# Fitting a minibinder to a long helix of a DNA-binding protein

A lone cysteine sits midway along the long C-terminal helix of the target, a DNA-binding protein. Mostly charged side chains lead up to it, and a stretch rich in leucine and alanine follows. The binder is a helical minibinder of 77 residues.

Target sequence: MAEYGEWNRKGASLSDVTAKKEYGVDREFIIKGINAGKLEFREGSIYGNPYIKVLRRQLEEYIAEELGKEYLNKAKNRTELRKIKKEIAEVECRLASLKLEKTALERLLEK

Starting binder: GFPRSVRELKDYARAVKRRLENDDEAFDDVHDYKDDFYSSYSRLFSETGSLKELEELISVRKSFESDMERLEREYYQ

Predicted complex (target, then binder):
């Protein structure tokens, strides 16, 4: 099931909260996959809040099996779009910050 | 709370760094963390009246960007 070292690879695992955000699947769906032997899992806690971690590779395979490859592809595309929008907003804020620095330095050099 | 001073902005940057170092899932929010950093940075930068504070703010930004670049390079490889 898990490959050697897979649980320790960056981005290889995700919580049930992240699974809902990225794939639209809830905790009951994940528990069903665990009980069917399709998902390995680990339990965790962050700031005292318990959660279930699964492997992304296994979760995607299970989603494709249960909900279809089209559903999985759409969920992945929506997640990419959401991330791109957030990156654009961040870059716009950084640009605004640099323009302020530029203006301030230009004024200092004019004196 | 929201960073309202250069010291608080430095503390925020440090907290973001530590979260990303300890939790891969925090990278889902990395652009939100950067957005909040730059919003606070711009406000503080526009409020500063001293060259010393301006230099300190630029240093904080450069340090934050260096840390973020390193952490993102390690995560997205």
């Amino acid at each position: 099931m898990a490959e050697y070292g897979e649980w320790n690879r960056k981005g290889a695992s995700l919580s049930d909260v992240t699974a809902k955000k990225e794939y639209g699947v809830d905790r009951e769906f994940i528990i069903k996959g665990i009980n069917a032997g399709k998902l390995e899992f680990r339990e965790g806690s962050i700031y005292g809040n318990p959660y279930i971690k699964v492997l992304r590779r296994q979760l995607e395979e299970y989603i494709a099996e249960e909900l279809g490859k089209e559903y999985l592809n759409k969920a992945k595309n929506r997640t990419e779009l959401r991330k791109i929008k957030k990156e654009i907003a961040e870059v716009e804020c950084r640009l605004a910050s640099l323009k302020l620095e530029k203006t301030a330095l230009e004024r200092l050099l004019e004196k | 709370g929201f960073p309202r001073s250069v010291r608080e902005l430095k503390d925020y940057a440090r907290a973001v760094k530590r979260r990303l170092e300890n939790d891969d899932e925090a990278f889902d929010d990395v652009h939100d963390y950067k957005d909040d950093f730059y919003s606070s940075y711009s406000r503080l930068f526009s409020e500063t009246g001293s060259l010393k504070e301006l230099e300190e703010l630029i240093s904080v930004r450069k340090s934050f960007e260096s840390d973020m670049e390193r952490l993102e390079r390690e995560y997205y490889q």

All structures and binding effects described here are computed predictions, not measurements.

At the start, the binder's helix 2 runs along the target helix from Lys83, past Cys93, to Ala104, and its acidic first turns also reach a second target patch around Ser15, Thr18 and Lys21. Binder helix 3 lies alongside and meets target Arg94 and Glu101. Each step makes one or more replacements in the binder and is compared with the incumbent, the best design so far.

## Step 1: Ser39→Met

Ser39, on helix 2, only grazes the target's Cys93. With methionine here, predicted binding is essentially unchanged. The longer side chain does rest against the cysteine, but that contact apparently adds little, and the starting design remains the incumbent.

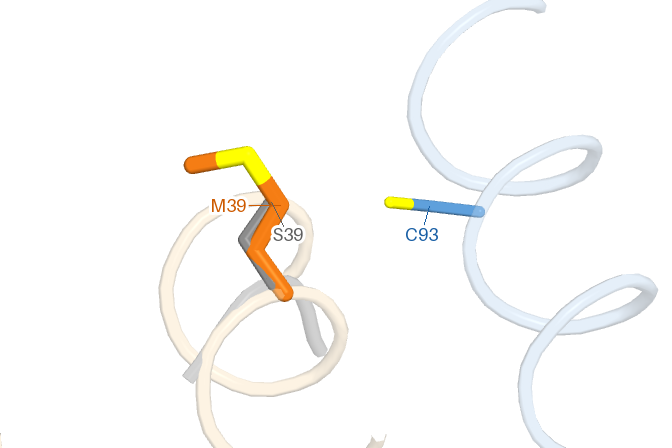
Ser39→Met beside target Cys93, with the old side chain in gray, the new one in orange and the target's residues in blue. Only one of the repeated predictions is pictured each time, with dashes for its possible hydrogen bonds; the text goes by what most predictions agree on, which may be fewer bonds.

## Step 2: Thr48→Val

Thr48 lies in the loop between helices 2 and 3 and has no lasting contact with the target. The replacement is expected to enhance affinity, and it is carried forward.

Valine itself just brushes target Leu108, but binder Leu51 now meets Leu108, and binder Leu54 meets Ala104 and Leu105. Hydrogen bonds from binder Tyr38 and Ser42 to target Ser97 are lost. Exchanging a hydroxyl for a methyl may help the start of helix 3 settle against the target's nonpolar stretch.

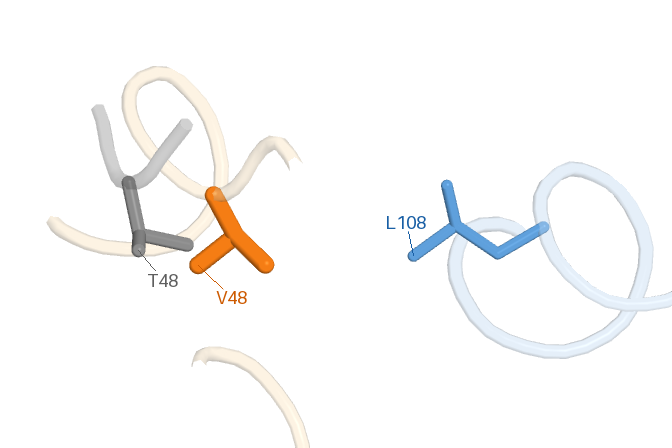
Thr48→Val, shown with target Leu108.

## Step 3: Lys34→Tyr

Lys34 of helix 2 leans against target Glu90. Predicted binding is sharply reduced, so lysine stays. The variant cannot be placed reliably on the target, which leaves its contacts unknown. A flexible, positive side chain plausibly suits the neighboring glutamate better than a bulky neutral ring.

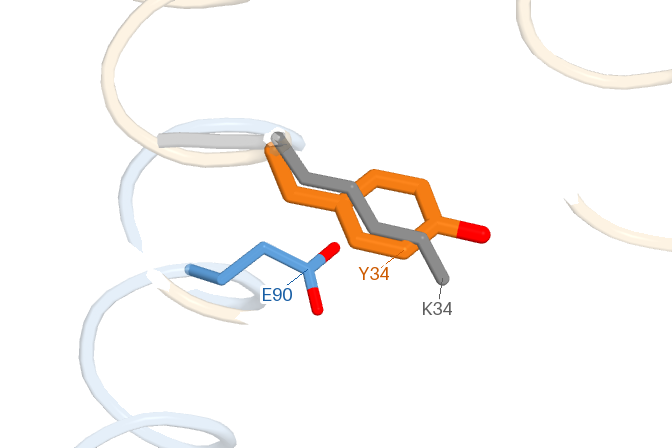
Lys34→Tyr near target Glu90, with the variant laid onto the incumbent's pose.

## Step 4: His31→Asn + Ser39→Thr

On helix 2, His31 lies against target Lys86 and Glu87 and hydrogen-bonds to Glu90, while Ser39 skims Cys93. Together these replacements are expected to reduce affinity greatly, and neither is kept.

No dependable bound arrangement emerges. Losing the histidine is the likelier cause, since asparagine offers less surface and reach, but threonine's branching can also strain a helix, and the two effects are not separated.

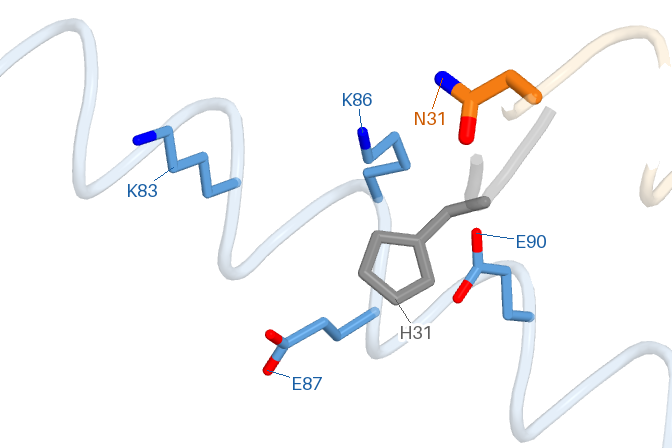
His31→Asn among target Lys83, Lys86, Glu87 and Glu90.

## Step 5: Arg61→Asn

From helix 3, Arg61 forms a salt bridge with target Glu101 and touches Leu98, while sitting near the like charge of Arg94. Asparagine brings a large reduction in predicted binding, and the incumbent stands. The variant's placement is uncertain, but a short, neutral amide probably cannot replace either the charge pairing or the long stem.

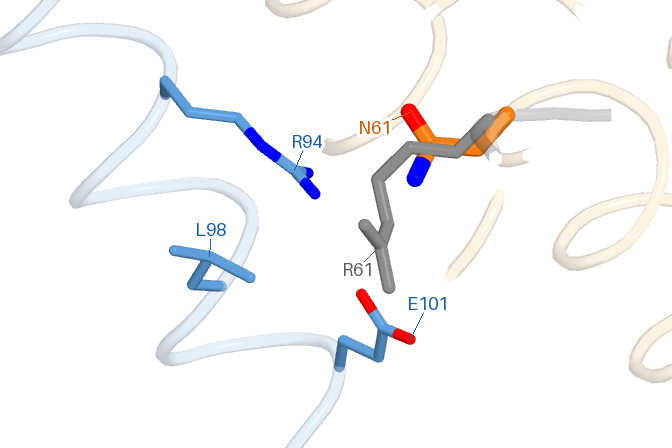
Arg61→Asn with target Arg94, Leu98 and Glu101.

## Step 6: Phe45→Glu

Phe45, late in helix 2, covers target Leu100 and Glu101. Predicted binding is much reduced, and phenylalanine is retained. There is no trustworthy model of this complex, although the chemistry suggests a reason: a carboxylate would take away nonpolar cover from the leucine and bring negative charge up to Glu101.

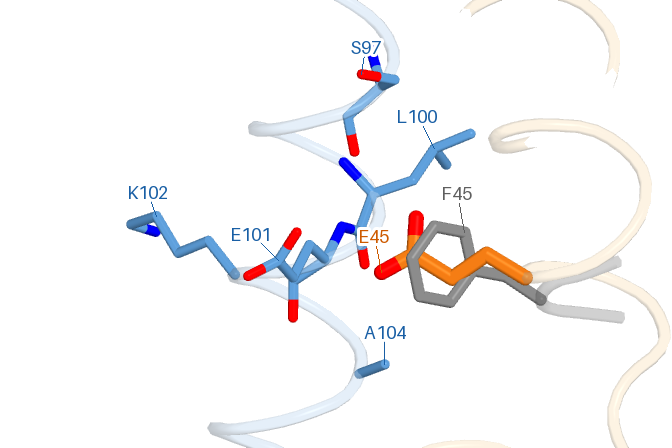
Phe45→Glu laid onto the incumbent's pose, with target Ser97, Leu100, Glu101, Lys102 and Ala104.

## Step 7: Asp35→Tyr

Asp35, on helix 2, sits against target Glu90. Tyrosine is expected to enhance affinity substantially, and this variant becomes the incumbent.

The ring spreads across target Ala89, Glu90 and Cys93, and farther along, binder Phe45 regains contact with Ala104. The benefit probably has two sources: an acid no longer faces another acid, and a broad aromatic surface covers the small alanine and cysteine side chains.

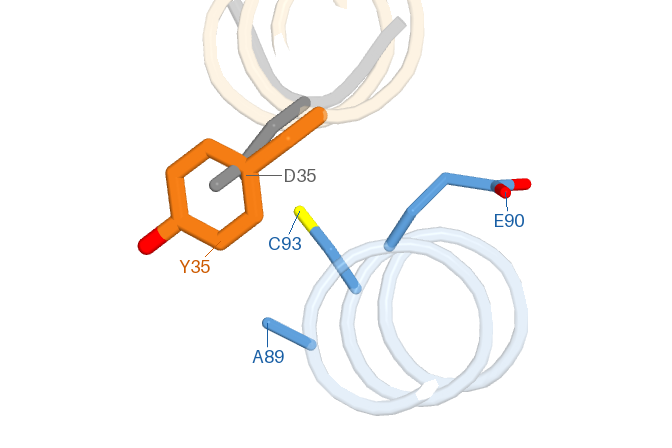
Asp35→Tyr with target Ala89, Glu90 and Cys93.

## Step 8: Ser42→His

Ser42 of helix 2 makes only glancing contact with target Ser97 and Leu100. Predicted binding is reduced, so serine stays.

Histidine lies against target Ala96, Ser97 and Leu100, while binder Tyr38 trades its packing against Ser97 for a backbone hydrogen bond. The ring may be too large or too polar for this close approach between helices, despite touching more of the target.

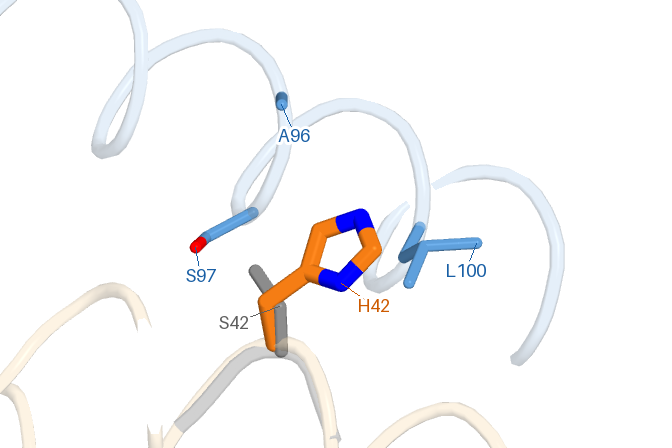
Ser42→His with target Ala96, Ser97 and Leu100.

## Step 9: Leu54→Tyr + Arg61→Phe

Both positions are on helix 3. Leu54 nestles among target Ala104, Leu105 and Leu108, and Arg61 pairs with Glu101 and touches Leu98. A steep reduction in predicted binding follows, and the pair is dropped.

Tyr54 hardly reaches Ala104, and Phe61 meets Ser97 and Leu98 but cannot form the salt bridge. Target Glu101 also loses its contacts with binder Tyr41, Phe45 and Ile58. That disruption could explain the result, though it cannot be assigned to either replacement alone.

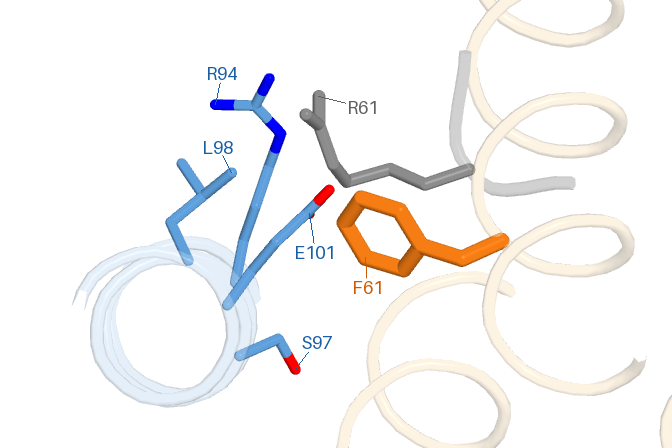
Arg61→Phe with target Arg94, Ser97, Leu98 and Glu101.

## Step 10: Ser39→Met

Ser39 still just reaches target Cys93, now with binder Tyr35 one turn away. Methionine again leaves predicted binding about where it was and is not adopted. It makes fuller contact with the cysteine, as in step 1, with no evident benefit in either setting.

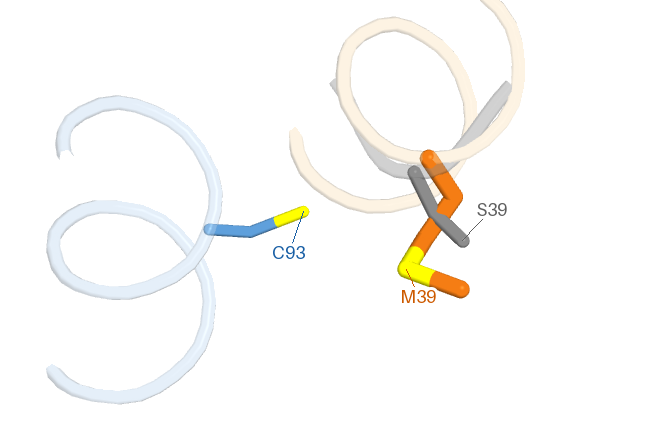
Ser39→Met next to target Cys93.

## Step 11: Leu51→Lys

Leu51, at the start of helix 3, contacts target Leu108 and Leu109. No appreciable change in affinity is expected, and leucine stays.

Lysine keeps the Leu108 contact but loses Leu109. Binder Leu54 also slips off Leu105, and binder Asp28 loses its salt bridge to Lys21. At this edge of the interface, lysine's hydrocarbon stem may stand in for leucine while its charge stays in water.

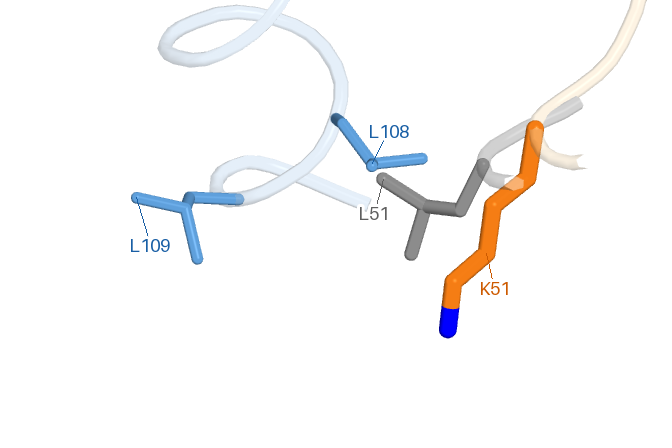
Leu51→Lys with target Leu108 and Leu109.

## Step 12: Asp28→Gln

Early in helix 2, Asp28 forms salt bridges with target Lys21, Arg82 and Lys83, but also lies close to the acidic Glu22. Predicted binding holds roughly level, leaving the incumbent in place.

Glutamine gives up the bridges and rests against target Thr18. Exposed charge pairs may be worth little here, or relief from Glu22 and the new contact may offset their loss.

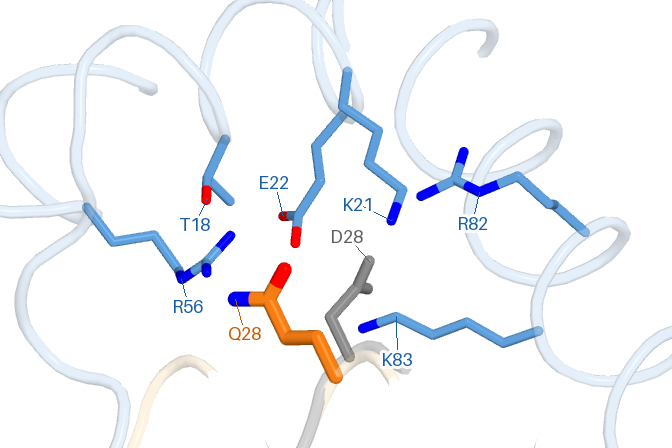
Asp28→Gln with target Thr18, Lys21, Glu22, Arg56, Arg82 and Lys83.

## Step 13: Ser50→Ala

Ser50, in the loop before helix 3, lightly touches target Leu108. The replacement makes no real difference to predicted binding and is not carried forward. Alanine's contact with the leucine is just as faint, suggesting that the hydroxyl contributes little to the interface.

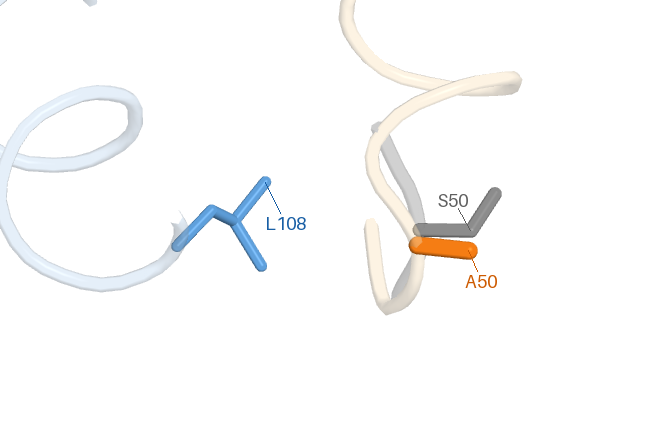
Ser50→Ala near target Leu108.

## Step 14: Tyr38→Glu

In the middle of helix 2, Tyr38 lies across target Cys93, Arg94 and Ser97 and hydrogen-bonds to Arg94. Glutamate is expected to reduce affinity severely, so tyrosine remains.

Locally the new residue looks reasonable: it touches Cys93, forms a salt bridge with Arg94 and hydrogen-bonds to Ser97. However, binder Leu54 loses its hold on Ala104, Leu105 and Leu108. The ring's bulk may help seat the whole binder in a way that a charge pair cannot.

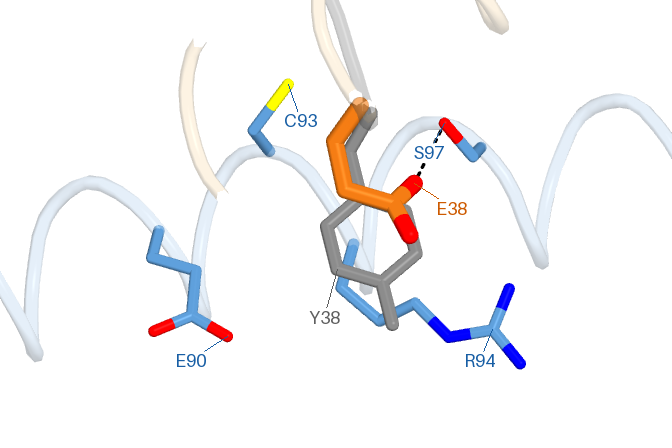
Tyr38→Glu with target Glu90, Cys93, Arg94 and Ser97.

## Step 15: Ile58→Lys

Ile58 of helix 3 presses against target Glu101 and Leu105. With lysine, predicted binding is reduced, and the variant is set aside.

Although Glu101 is nearby, lysine finds no stable partner on the target. Binder Tyr41 gains packing against Glu101, but binder Asp28, Tyr38 and Leu54 lose contact with Lys21, Ser97 and Ala104, respectively. The position seems to need nonpolar packing more than a complementary charge.

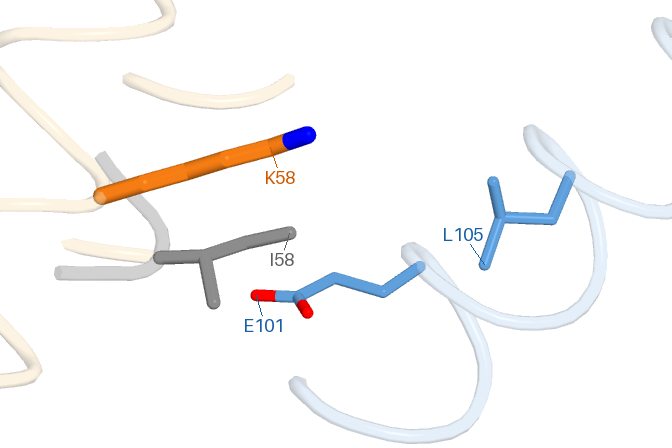
Ile58→Lys with target Glu101 and Leu105.

## Step 16: Ile58→Met

The same isoleucine, against target Glu101 and Leu105, now becomes methionine. Predicted binding is about the same, and isoleucine is kept. Methionine holds on to Glu101 but not Leu105, and binder Phae45 loses Ala104. Read with step 15, this suggests that nonpolar character matters more here than exact shape.

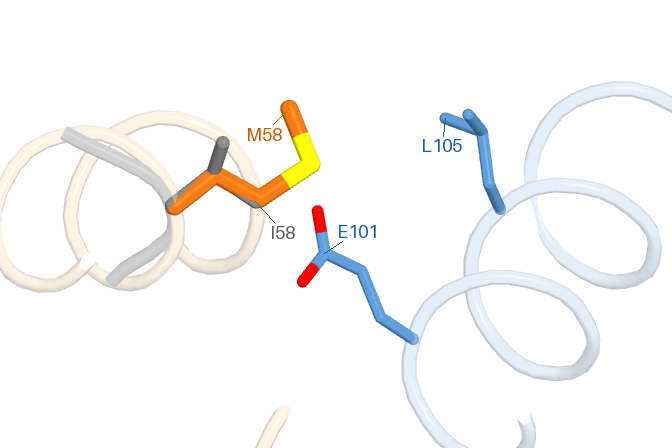
Ile58→Met with target Glu101 and Leu105.

## Step 17: Glu25→Asp + Asp28→Ala

Near the start of helix 2, Glu25 touches target Leu14, hydrogen-bonds to Ser15 and Thr18, and forms a salt bridge with Lys53. Asp28 pairs with Lys21, Arg82 and Lys83, close to Glu22. Predicted binding is improved, and both replacements enter the incumbent.

Asp25 keeps the Leu14 contact and the hydrogen bonds, including that to Ser15's backbone. Target Lys53 now pairs with binder Asp23, which also hydrogen-bonds to target Tyr51. Ala28 only skims Thr18 and Glu22, and binder Lys34 gains a salt bridge to Glu90. The shorter side chains may let this end sit closer with less repulsion, but neither replacement is tested alone.

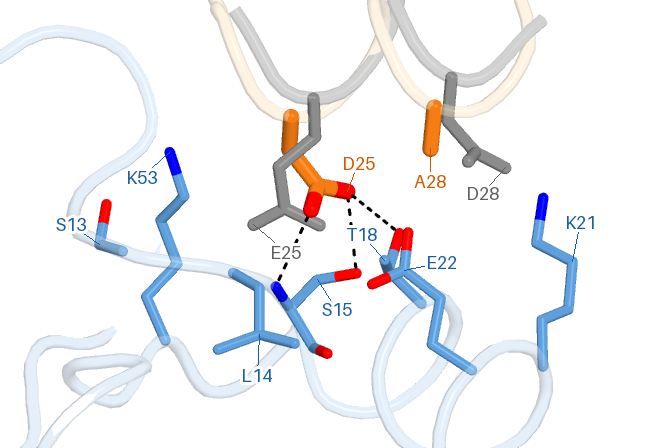
Glu25→Asp + Asp28→Ala with target Ser13, Leu14, Ser15, Thr18, Lys21, Glu22 and Lys53.

## Step 18: Tyr41→Phe + Tyr75→Thr

Tyr41 of helix 2 touches target Ser97 and hydrogen-bonds to Glu101. Tyr75, near the end of helix 3, lies against Lys10 and Gly11 in a target loop. The combination is expected to reduce affinity strongly, and both tyrosines stay.

Phe41 contacts Ser97 and Glu101 without the hydrogen bond, and Thr75 scarcely reaches Lys10. Binder Asp23, Asp25 and Ser42 also lose contacts with target Tyr51, Leu14 and Ser97, respectively. The missing hydroxyl, the missing ring or both could be responsible.

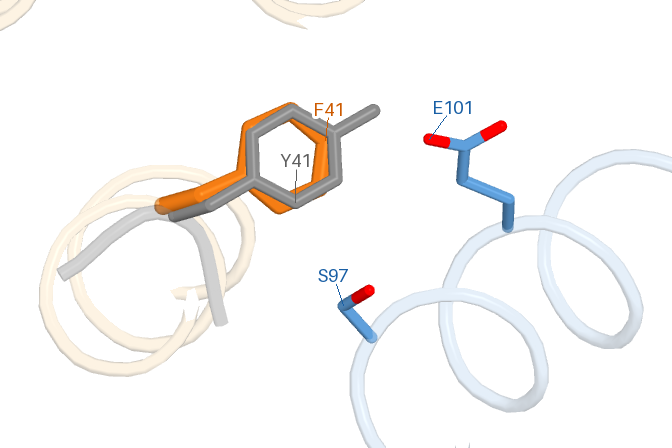
Tyr41→Phe with target Ser97 and Glu101.

## The resulting design and what this target wants

The best design overall comes from step 17 and carries Glu25→Asp + Asp28→Ala + Asp35→Tyr + Thr48→Val. Its predicted binding is greatly improved over the start, and its interface is modelled with confidence.

Final binder: GFPRSVRELKDYARAVKRRLENDDDAFADVHDYKYDFYSSYSRLFSEVGSLKELEELISVRKSFESDMERLEREYYQ

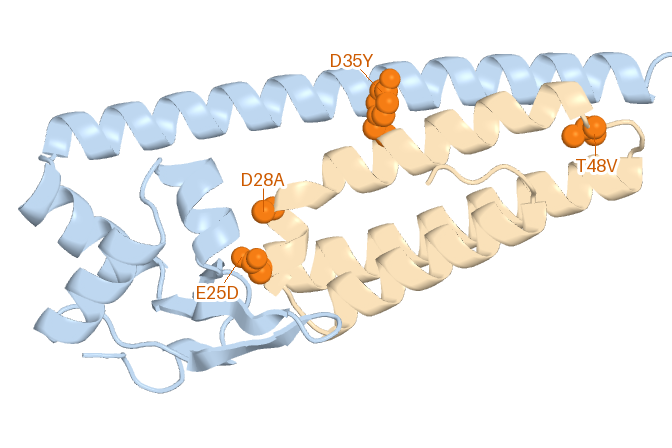
The whole final complex, with the target in pale blue, the binder in pale orange and the side chains that differ from the start as orange spheres.

The predictions favor an aromatic stripe along binder helix 2: Tyr35 and Tyr38 around target Cys93, then Tyr41 and Phe45 over Ser97, Leu100 and Glu101. On helix 3, they favor aliphatic side chains at 54 and 58, facing the target's leucine-rich stretch, apparently helped by valine at loop position 48.

Among polar contacts, the preferred designs answer target Glu90 with His31 and Lys34, and target Glu101 with Arg61 and the Tyr41 hydroxyl. At the second patch, they combine a short acid at 25, bonded to target Ser15 and Thr18, with alanine at 28, and keep Tyr75 against the target's loop. The evidence for binder positions 25, 31, 41, 54 and 75, and for alanine at 28, comes only from paired replacements.

Methionine at 39 or 58, alanine at 50, lysine at 51 and glutamine at 28 are tolerated without predicted gain. The predictions argue against acids at 35, 38 or 45, tyrosine at 34, histidine in place of the small Ser42, lysine at 58, and a short neutral side chain at 61.